Designing a minibinder against an FMN-binding domain-containing protein

A tryptophan, with its broad, flat indole ring, stood out on one strand of the site studied here. Around it lay arginines, lysines, tyrosines and an isoleucine, spread over strands, loops and a helix. The target was an FMN-binding domain-containing protein from Piscirickettsiaceae, and the binder was a helical protein of 93 residues. All structures and binding effects below, however believable, were computed rather than measured.

Target sequence: MMNKIKLSVYLLFTTLSLLSVESQASSVPEEVSEFIQTNLSDTAQRKFLWLTGDKKQISSEILSHPYYKIRAPYWQAADENRSRSAKTLWVLEEIGKEKLITIGVVIEQQKIQAVRILKFRESRGWEVELPSFTKQFEGSQLDDSKQLNQSVDGISGATLSVRAVTNIARLALYLQKTLPNP

Starting binder: MKFTEERKRVIRAELRVEFQEARRKLAGRPLSPEQLEEAVMVGLIFLEEGTPFSAALMDLAEIFGLEIDDRFRREIRRVLDKMKELVARLKAQ

This is the structural model for those sequences.
């Protein structure tokens, strides 16, 4: 009797803890939430850019592989409509060597304001998280060939991660340009 | 493969029915109107552009507010396969 009652209470508590973890896992991850709070106002709203037709094709060209995401999340302040000049925050993922890197990019007036690695999952290439690397993207725009208009010095031993971050910076600038012009 | 606007109308109508039934089955209550239209858009893009199932599944799980488990996968696969069959019949006409 007593052991079954204690086991039932323990299972209920464990189940509630699991539901709490699952609920938190389905929300915006803490690293993304912190990046949003740092770079946007407290009125930031999540929006989605639908990746169809030419957007999908050009995104794949920028990444040099097929890009299968159906929509890309971005954030902007609630008092701004979708606009090429509005400050937007993009959270995008790209394979480094074998695992995804989650990368945040803040864009205003079609120029990068910030790049941050939000999640790094490999043992090598972590140096792309350093400000000495990520600050190189500040002020960057896309040129007519969809390349950055500023050079980015690579990191010895992190070539694939550097490529991933550089290509995501290019992709974010491109996707920002596709937003409707109010 | 691009759909005509008439075909899109039929496909959207059936996606609405199927996604609401799937959501009720999986979670006991329907999608909101906004969530439903987002899911319909995901389904339409999947059918029109040949998006991989795994990509559609990830976006639908987020919209449904559910974890991706075997039950969710099976139910979404059932819906999307049913819609592929509908699309095939529409093309045969």
């Amino acid at each position: 009797m007593m052991n079954k009652i204690k086991l039932s209470v323990y299972l209920l508590f464990t189940t509630l803890s699991l539901l709490s973890v699952e609920s938190q896992a389905s929300s915006v991850p803490e690293e993304v939430s912190e990046f949003i709070q740092t770079n946007l106002s407290d009125t930031a709203q999540r929006k989605f850019l639908w990746l169809t037709g030419d957007k999908k094709q050009i995104s794949s060209e920028i990444l040099s592989h097929p890009y299968y995401k159906i929509r890309a999340p971005y954030w902007q302040a609630a008092d701004e409509n979708r606009s090429r000049s509005a400050k937007t925050l993009w959270v995008l993922e790209e394979i480094g060597k074998e695992k995804l890197i989650t990368i945040g990019v803040v864009i205003e007036q079609q120029k990068i304001q910030a790049v941050r690695i939000l999640k790094f999952r490999e043992s090598r290439g972590w140096e792309v998280e350093l400000p000495s690397f990520t600050k190189q993207f500040e002020g960057s725009q896309l040129d007519d060939s969809k390349q950055l208009n500023q050079s980015v010095d690579g990191i010895s031993g992190a070539t694939l991660s550097v490529r991933a971050v550089t290509n995501i910076a290019r992709l974010a600038l491109y996707l920002q340009k596709t937003l409707p012009n109010p | 493969m691009k759909f005509t606007e008439e075909r899109k109308r039929v496909i959207r109508a059936e996606l609405r029915v199927e996604f609401q039934e799937a959501r009720r089955k999986l979670a006991g209550r329907p999608l909101s109107p906004e969530q439903l239209e987002e899911a319909v858009m995901v389904g339409l893009i999947f059918l029109e552009e040949g998006t991989p199932f795994s990509a559609a599944l990830m976006d639908l799980a987020e919209i449904f507010g559910l974890e991706i488990d075997d039950r969710f996968r099976r139910e979404i696969r059932r819906v999307l396969d049913k819609m592929k069959e509908l699309v095939a019949r529409l093309k045969a006409q």

Every swap was made in the binder and judged against the working design, the best one up to that point.

Design 1. V42K was predicted to be harmful. It replaced a small hydrophobic side chain on binder helix 2 with a long, charged one. Neither version could be placed reliably on the target, so no contact explained the difference, and valine stayed.

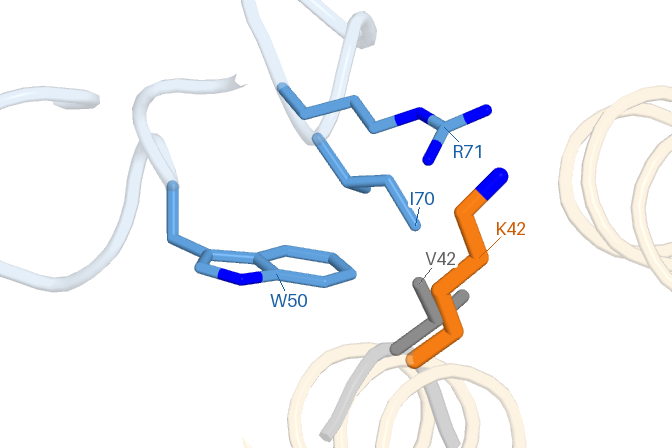
V42K near target W50, I70 and R71, with the old side chain gray, the new one orange and target residues blue. These views use one predicted model apiece and draw its polar contacts as dashes; the description keeps to bonds found in a majority of the models.

Design 2. With E21R/Q35R, the modelled interaction got stronger, and the pair entered the working design. The binder now had a credible pose. R21, on helix 1, made no lasting target contact, while R35, on helix 2, sat near target R46 and R71. Like charges normally repel, so these contacts did not explain the gain.

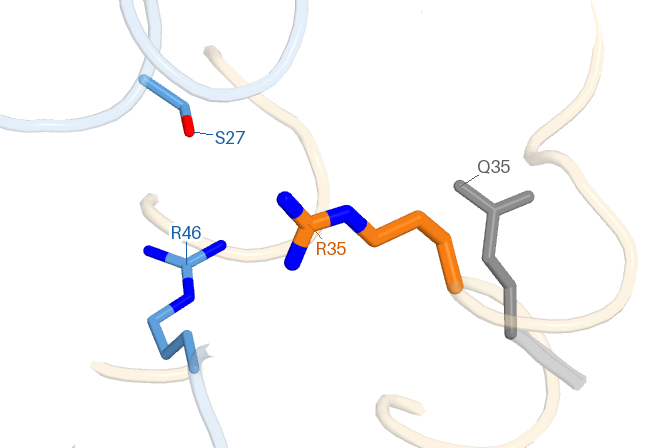
Q35R with target S27 and R46.

Design 3. F46Y was predicted to be harmless, though no improvement, and was not kept. Neither ring at this helix 2 position held a contact with the target, which may be why an added hydroxyl mattered little.

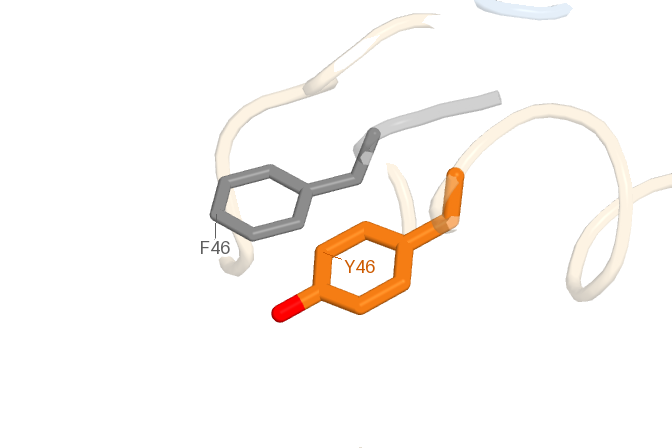
F46Y, with no target residue close enough to draw.

Design 4. V42E/P52A was expected to be a much weaker binder. Binder V42 had rested against target W50, and P52, in a binder loop, against target Y68; afterwards there was no reliable pose. A carboxylate is a poor partner for an indole face, and losing proline can loosen a loop, so either swap could have been responsible.

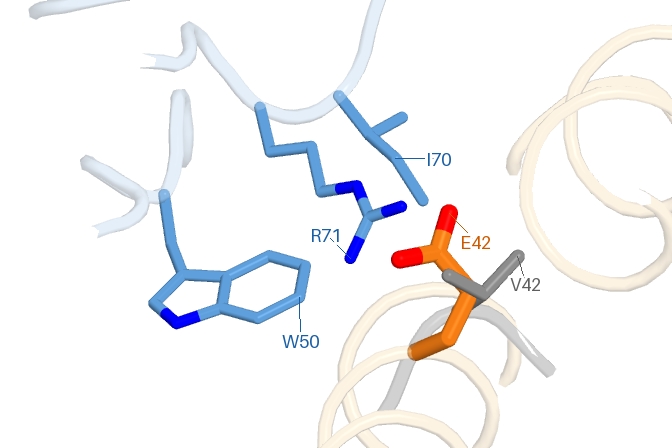
V42E with target W50, I70 and R71.

Design 5. L66E left predicted affinity about the same and was set aside. Neither leucine nor glutamate at this loop position engaged the target. Binder R35 no longer lay near target R71, with no evident benefit.

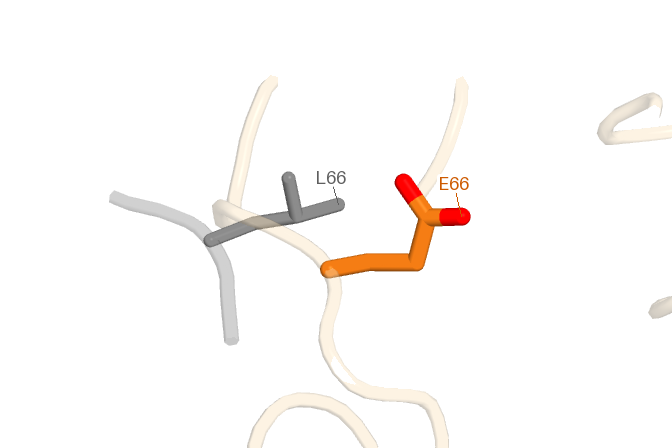
L66E, with no target residue in drawing range.

Design 6. M41K/I45L was expected to hurt. On helix 2, M41 had lain against target W50, and I45 against target W50, T52 and I70. The variant had no dependable pose. Lysine brought charge to a hydrophobic patch and leucine moved the side chain's branch point; either might have spoiled the fit.

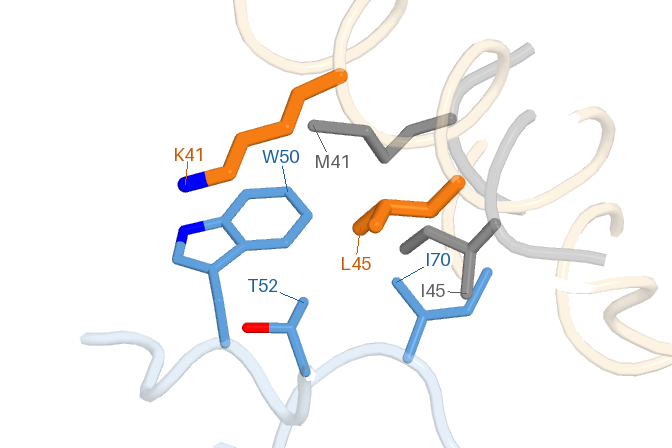
M41K/I45L with target W50, T52 and I70.

Design 7. Predicted affinity was higher with T51A, which was carried forward. Like threonine, alanine in this binder loop touched target I70. Binder A55 moved from target Y68 to I70, D59 gained packing against target R71, and R35 left that arginine's vicinity. The smaller, nonpolar side chain may have let helix 3 settle more snugly.

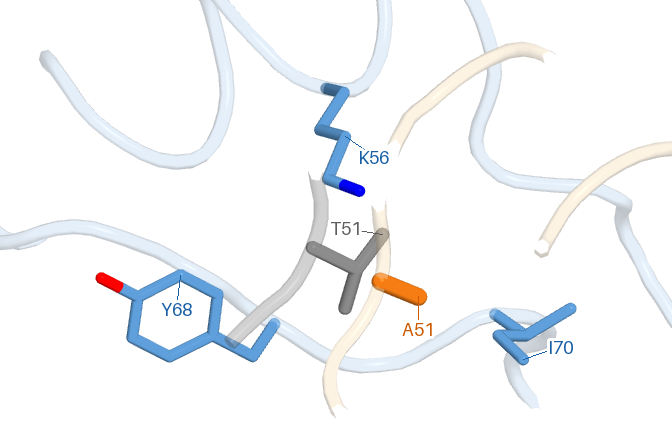
T51A with target K56, Y68 and I70.

Design 8. R89E was predicted to be very harmful. R89, on binder helix 4, had no persistent target contact, yet reversing its charge left the pose uncertain. An effect on the binder's own fold was possible, but the interface offered no explanation.

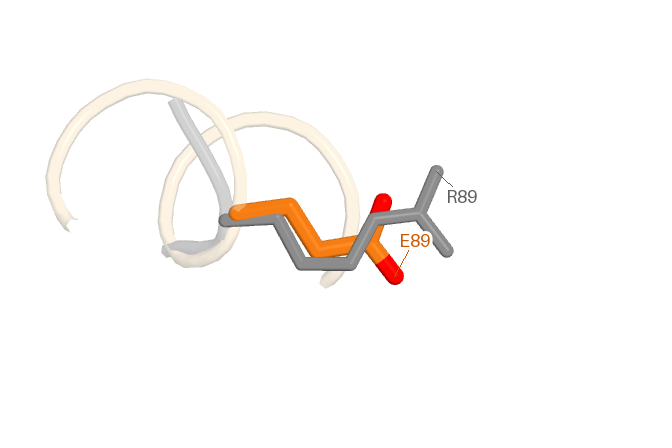
R89E overlaid on the earlier design's pose, with no target residue near enough to show.

Design 9. F46Y/G65D gave a weaker modelled interaction, with no trustworthy pose. Binder F46 had by now been grazing target I70, while G65, in a loop, made no stable contact. Tyrosine had been tolerated in design 3, but its surroundings had since changed, so neither swap could be singled out.

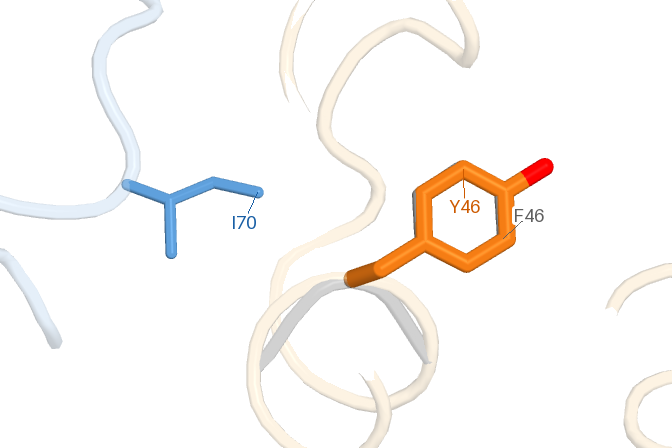
F46Y overlaid on the earlier design's pose, with target I70.

Design 10. With E62F, predicted affinity was far lower. E62, on binder helix 3, had formed salt bridges with target R46 and R71. Phenylalanine could form neither, and the model lost its well-defined pose. This basic patch appeared to need an acidic partner.

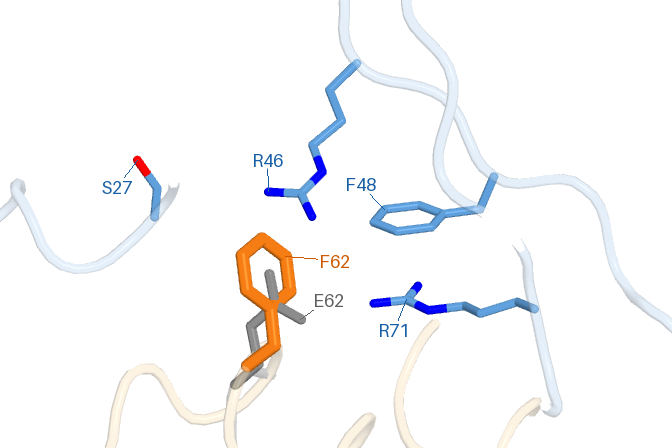
E62F with target S27, R46, F48 and R71.

Design 11. L36E/G65D was expected to be a much stronger binder and became the working design. Neither position, on helix 2 and in a loop respectively, held a target contact before or after, but the pose shifted. Binder A55 and D59 now leaned on target K69, and R35 returned near target R71, while contacts from P52 to target Y68 and A55 to target I70 disappeared. Extra negative charge may have suited this basic site, although G65D had also been part of the unsuccessful design 9.

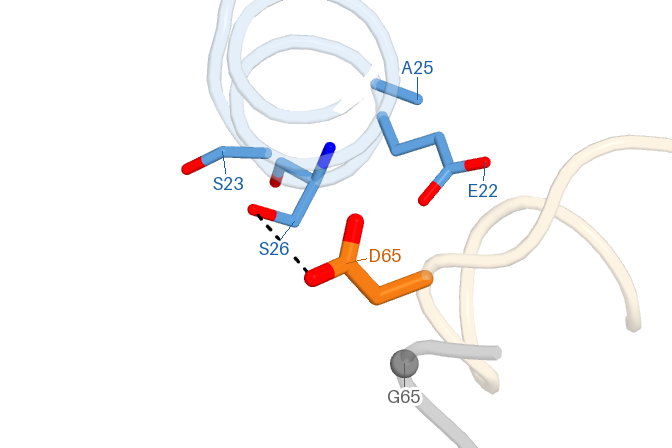
G65D with target E22, S23, A25 and S26.

Design 12. The modelled interaction got much weaker with R35Q/F46Y. Removing binder R35 from beside target R46 and R71 might have been expected to ease repulsion, yet no reliable pose remained. Tyrosine also replaced the phenylalanine that brushed target I70, so the loss could not be pinned on position 35.

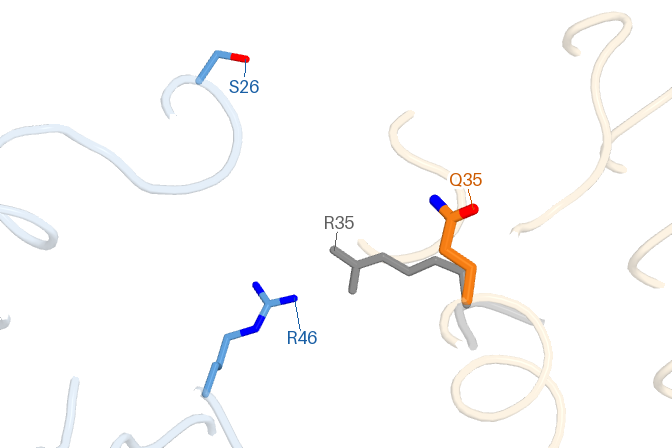
R35Q with target S26 and R46.

Design 13. F46Q/D59L was predicted to be very harmful. D59, on binder helix 3, had packed against target K69, I70 and R71, hydrogen-bonded to the backbone of the last two, and formed a salt bridge with R71. Leucine kept only the packing with I70 and R71, and binder E62 lost its bridge to target K69. These polar losses were a plausible cause, but Q46 also gave up the light touch on target I70.

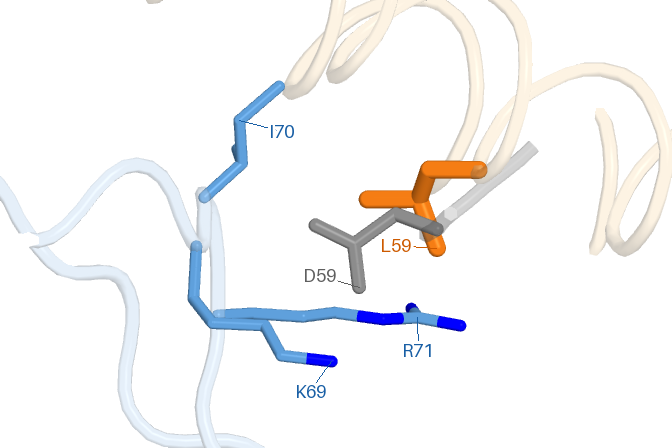
D59L with target K69, I70 and R71.

Design 14. V17R was expected to help and joined the working design. Neither valine nor arginine at this helix 1 position made a sustained target contact. Arginine generally suits an exposed helix better than valine does, but the contacts left the gain unexplained.

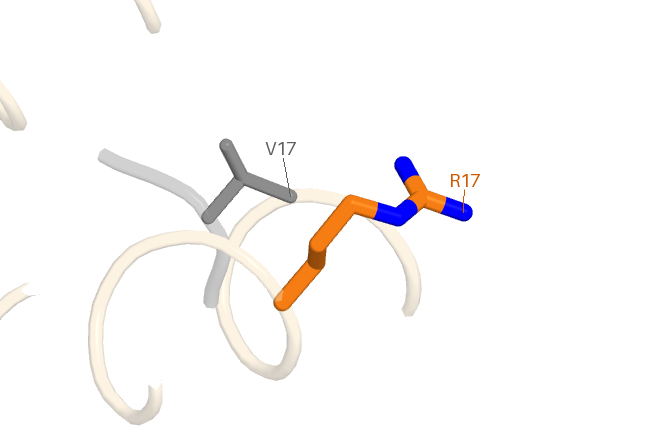
V17R, with no target residue close enough to draw.

Design 15. F46M made predicted affinity much lower. Methionine lost the faint contact with target I70. Binder P52 and A55 moved onto target Y68, A55 and D59 stopped packing against target K69, and E49 lost its backbone hydrogen bond to target K56. A new salt bridge from D59 to K69 did not compensate. The phenyl ring may have mattered mainly by holding neighbouring binder residues in position.

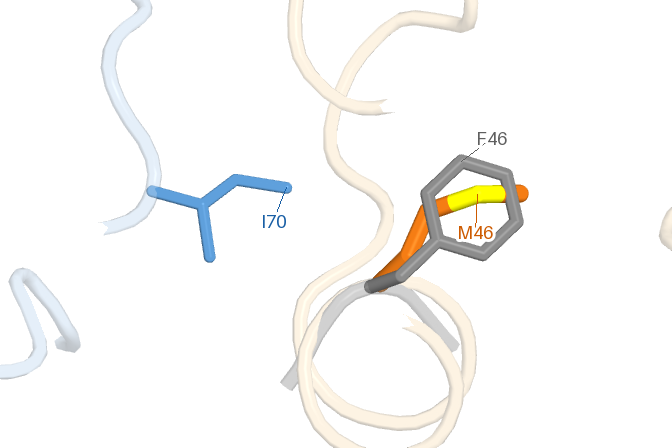
F46M with target I70.

Design 16. E49I was expected to hurt badly. At the end of binder helix 2, E49 had packed against target T52, hydrogen-bonded to the backbone of target G53, and used its own backbone to bond with target K56. Isoleucine merely brushed K56. Its branched, nonpolar side chain probably could not reproduce that polar fit.

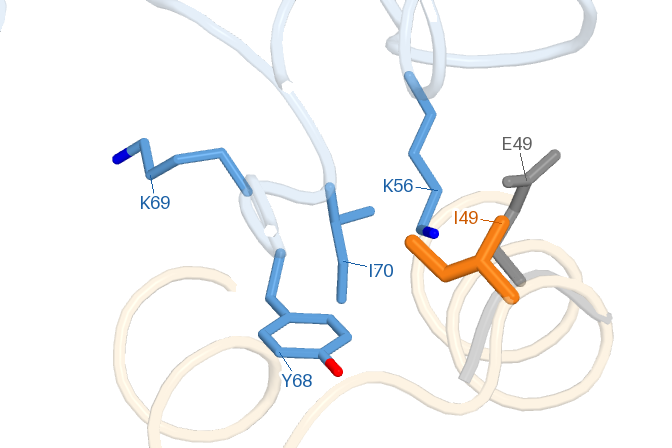
E49I with target K56, Y68, K69 and I70, the old binder superposed on the new pose.

Design 17. With A51G/E62K, the modelled interaction got weaker. Binder A51 had packed against target I70, whereas glycine only skimmed target Y68. E62 had bridged target R46, K69 and R71, whereas lysine placed a positive charge beside K69. The pose shifted and binder E49 lost its bond to target K56. The charge reversal was a likely contributor, though it was not tested alone.

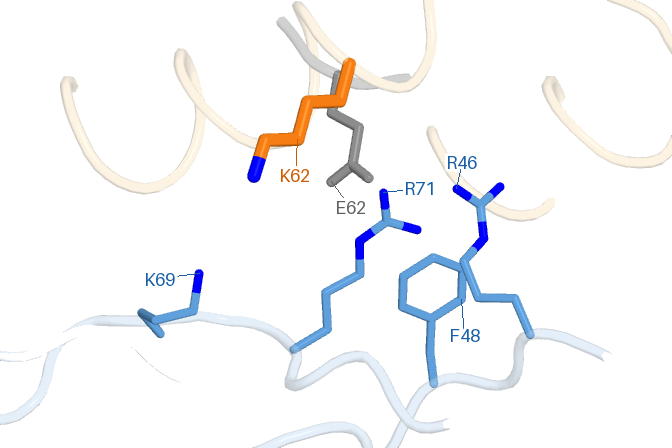
E62K with target R46, F48, K69 and R71.

Design 18. M58N/E67H was expected to be a weaker binder. M58, on helix 3, had lain against target K69, a contact the shorter asparagine did not keep. Loop position 67 engaged the target in neither form. As the pose shifted, binder A55 and D59 also stopped packing against K69. Methionine may have supported the lysine's hydrocarbon stem, but the two swaps were not separated.

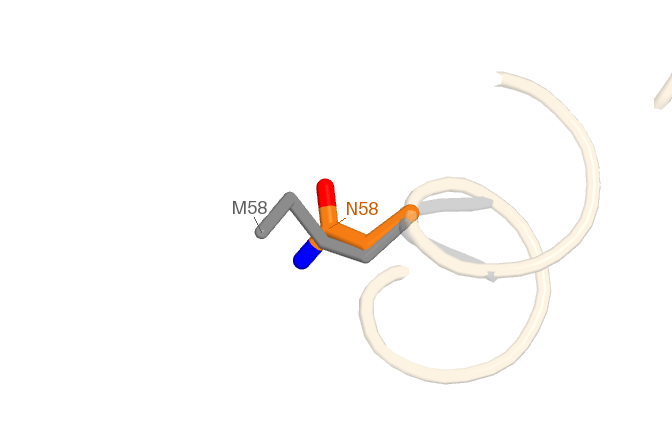
M58N, with the old binder superposed on the new pose and no target residue in drawing range.

Design 14 was the best overall, combining V17R/E21R/Q35R/L36E/T51A/G65D. It had a confidently modelled interface and far higher predicted affinity than the start.

Final binder: MKFTEERKRVIRAELRREFQRARRKLAGRPLSPEREEEAVMVGLIFLEEGAPFSAALMDLAEIFDLEIDDRFRREIRRVLDKMKELVARLKAQ

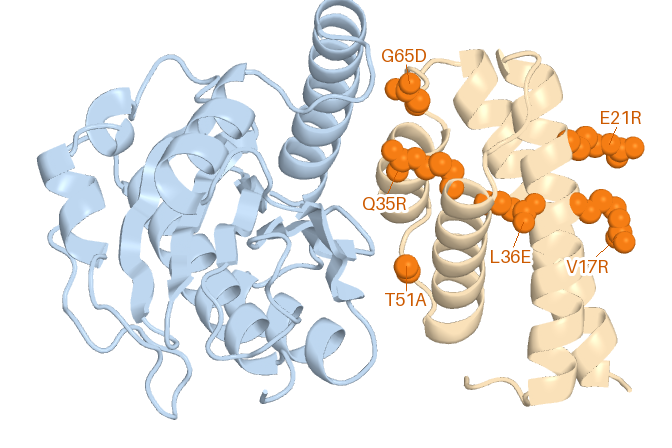
The final complex, with the target pale blue, the binder pale orange and side chains that differ from the start as orange spheres.

The predictions favored hydrophobic cover for target W50 and I70, supplied by binder M41, V42 and I45, with a small A51 beside I70. They favored acids opposite the basic patch: binder E62 bridged target R46, K69 and R71, while D59 and E38 both paired with R71. Binder E49 supplied hydrogen bonds to target G53 and K56. Nonpolar A55 and M58 flanked target K69, and I63 lay against target R71.

The models also favored keeping binder F46 and R89, despite their scant or absent target contact, and most retained swaps likewise acted without an obvious contact. Binder R35 stayed despite its like-charged neighbours, but was never tested alone. The changes to avoid, on these predictions, were charges at binder positions 41 and 42, hydrophobic replacements for E49, D59 or E62, and a positive charge at 62, bearing in mind that several of these were seen only in paired swaps.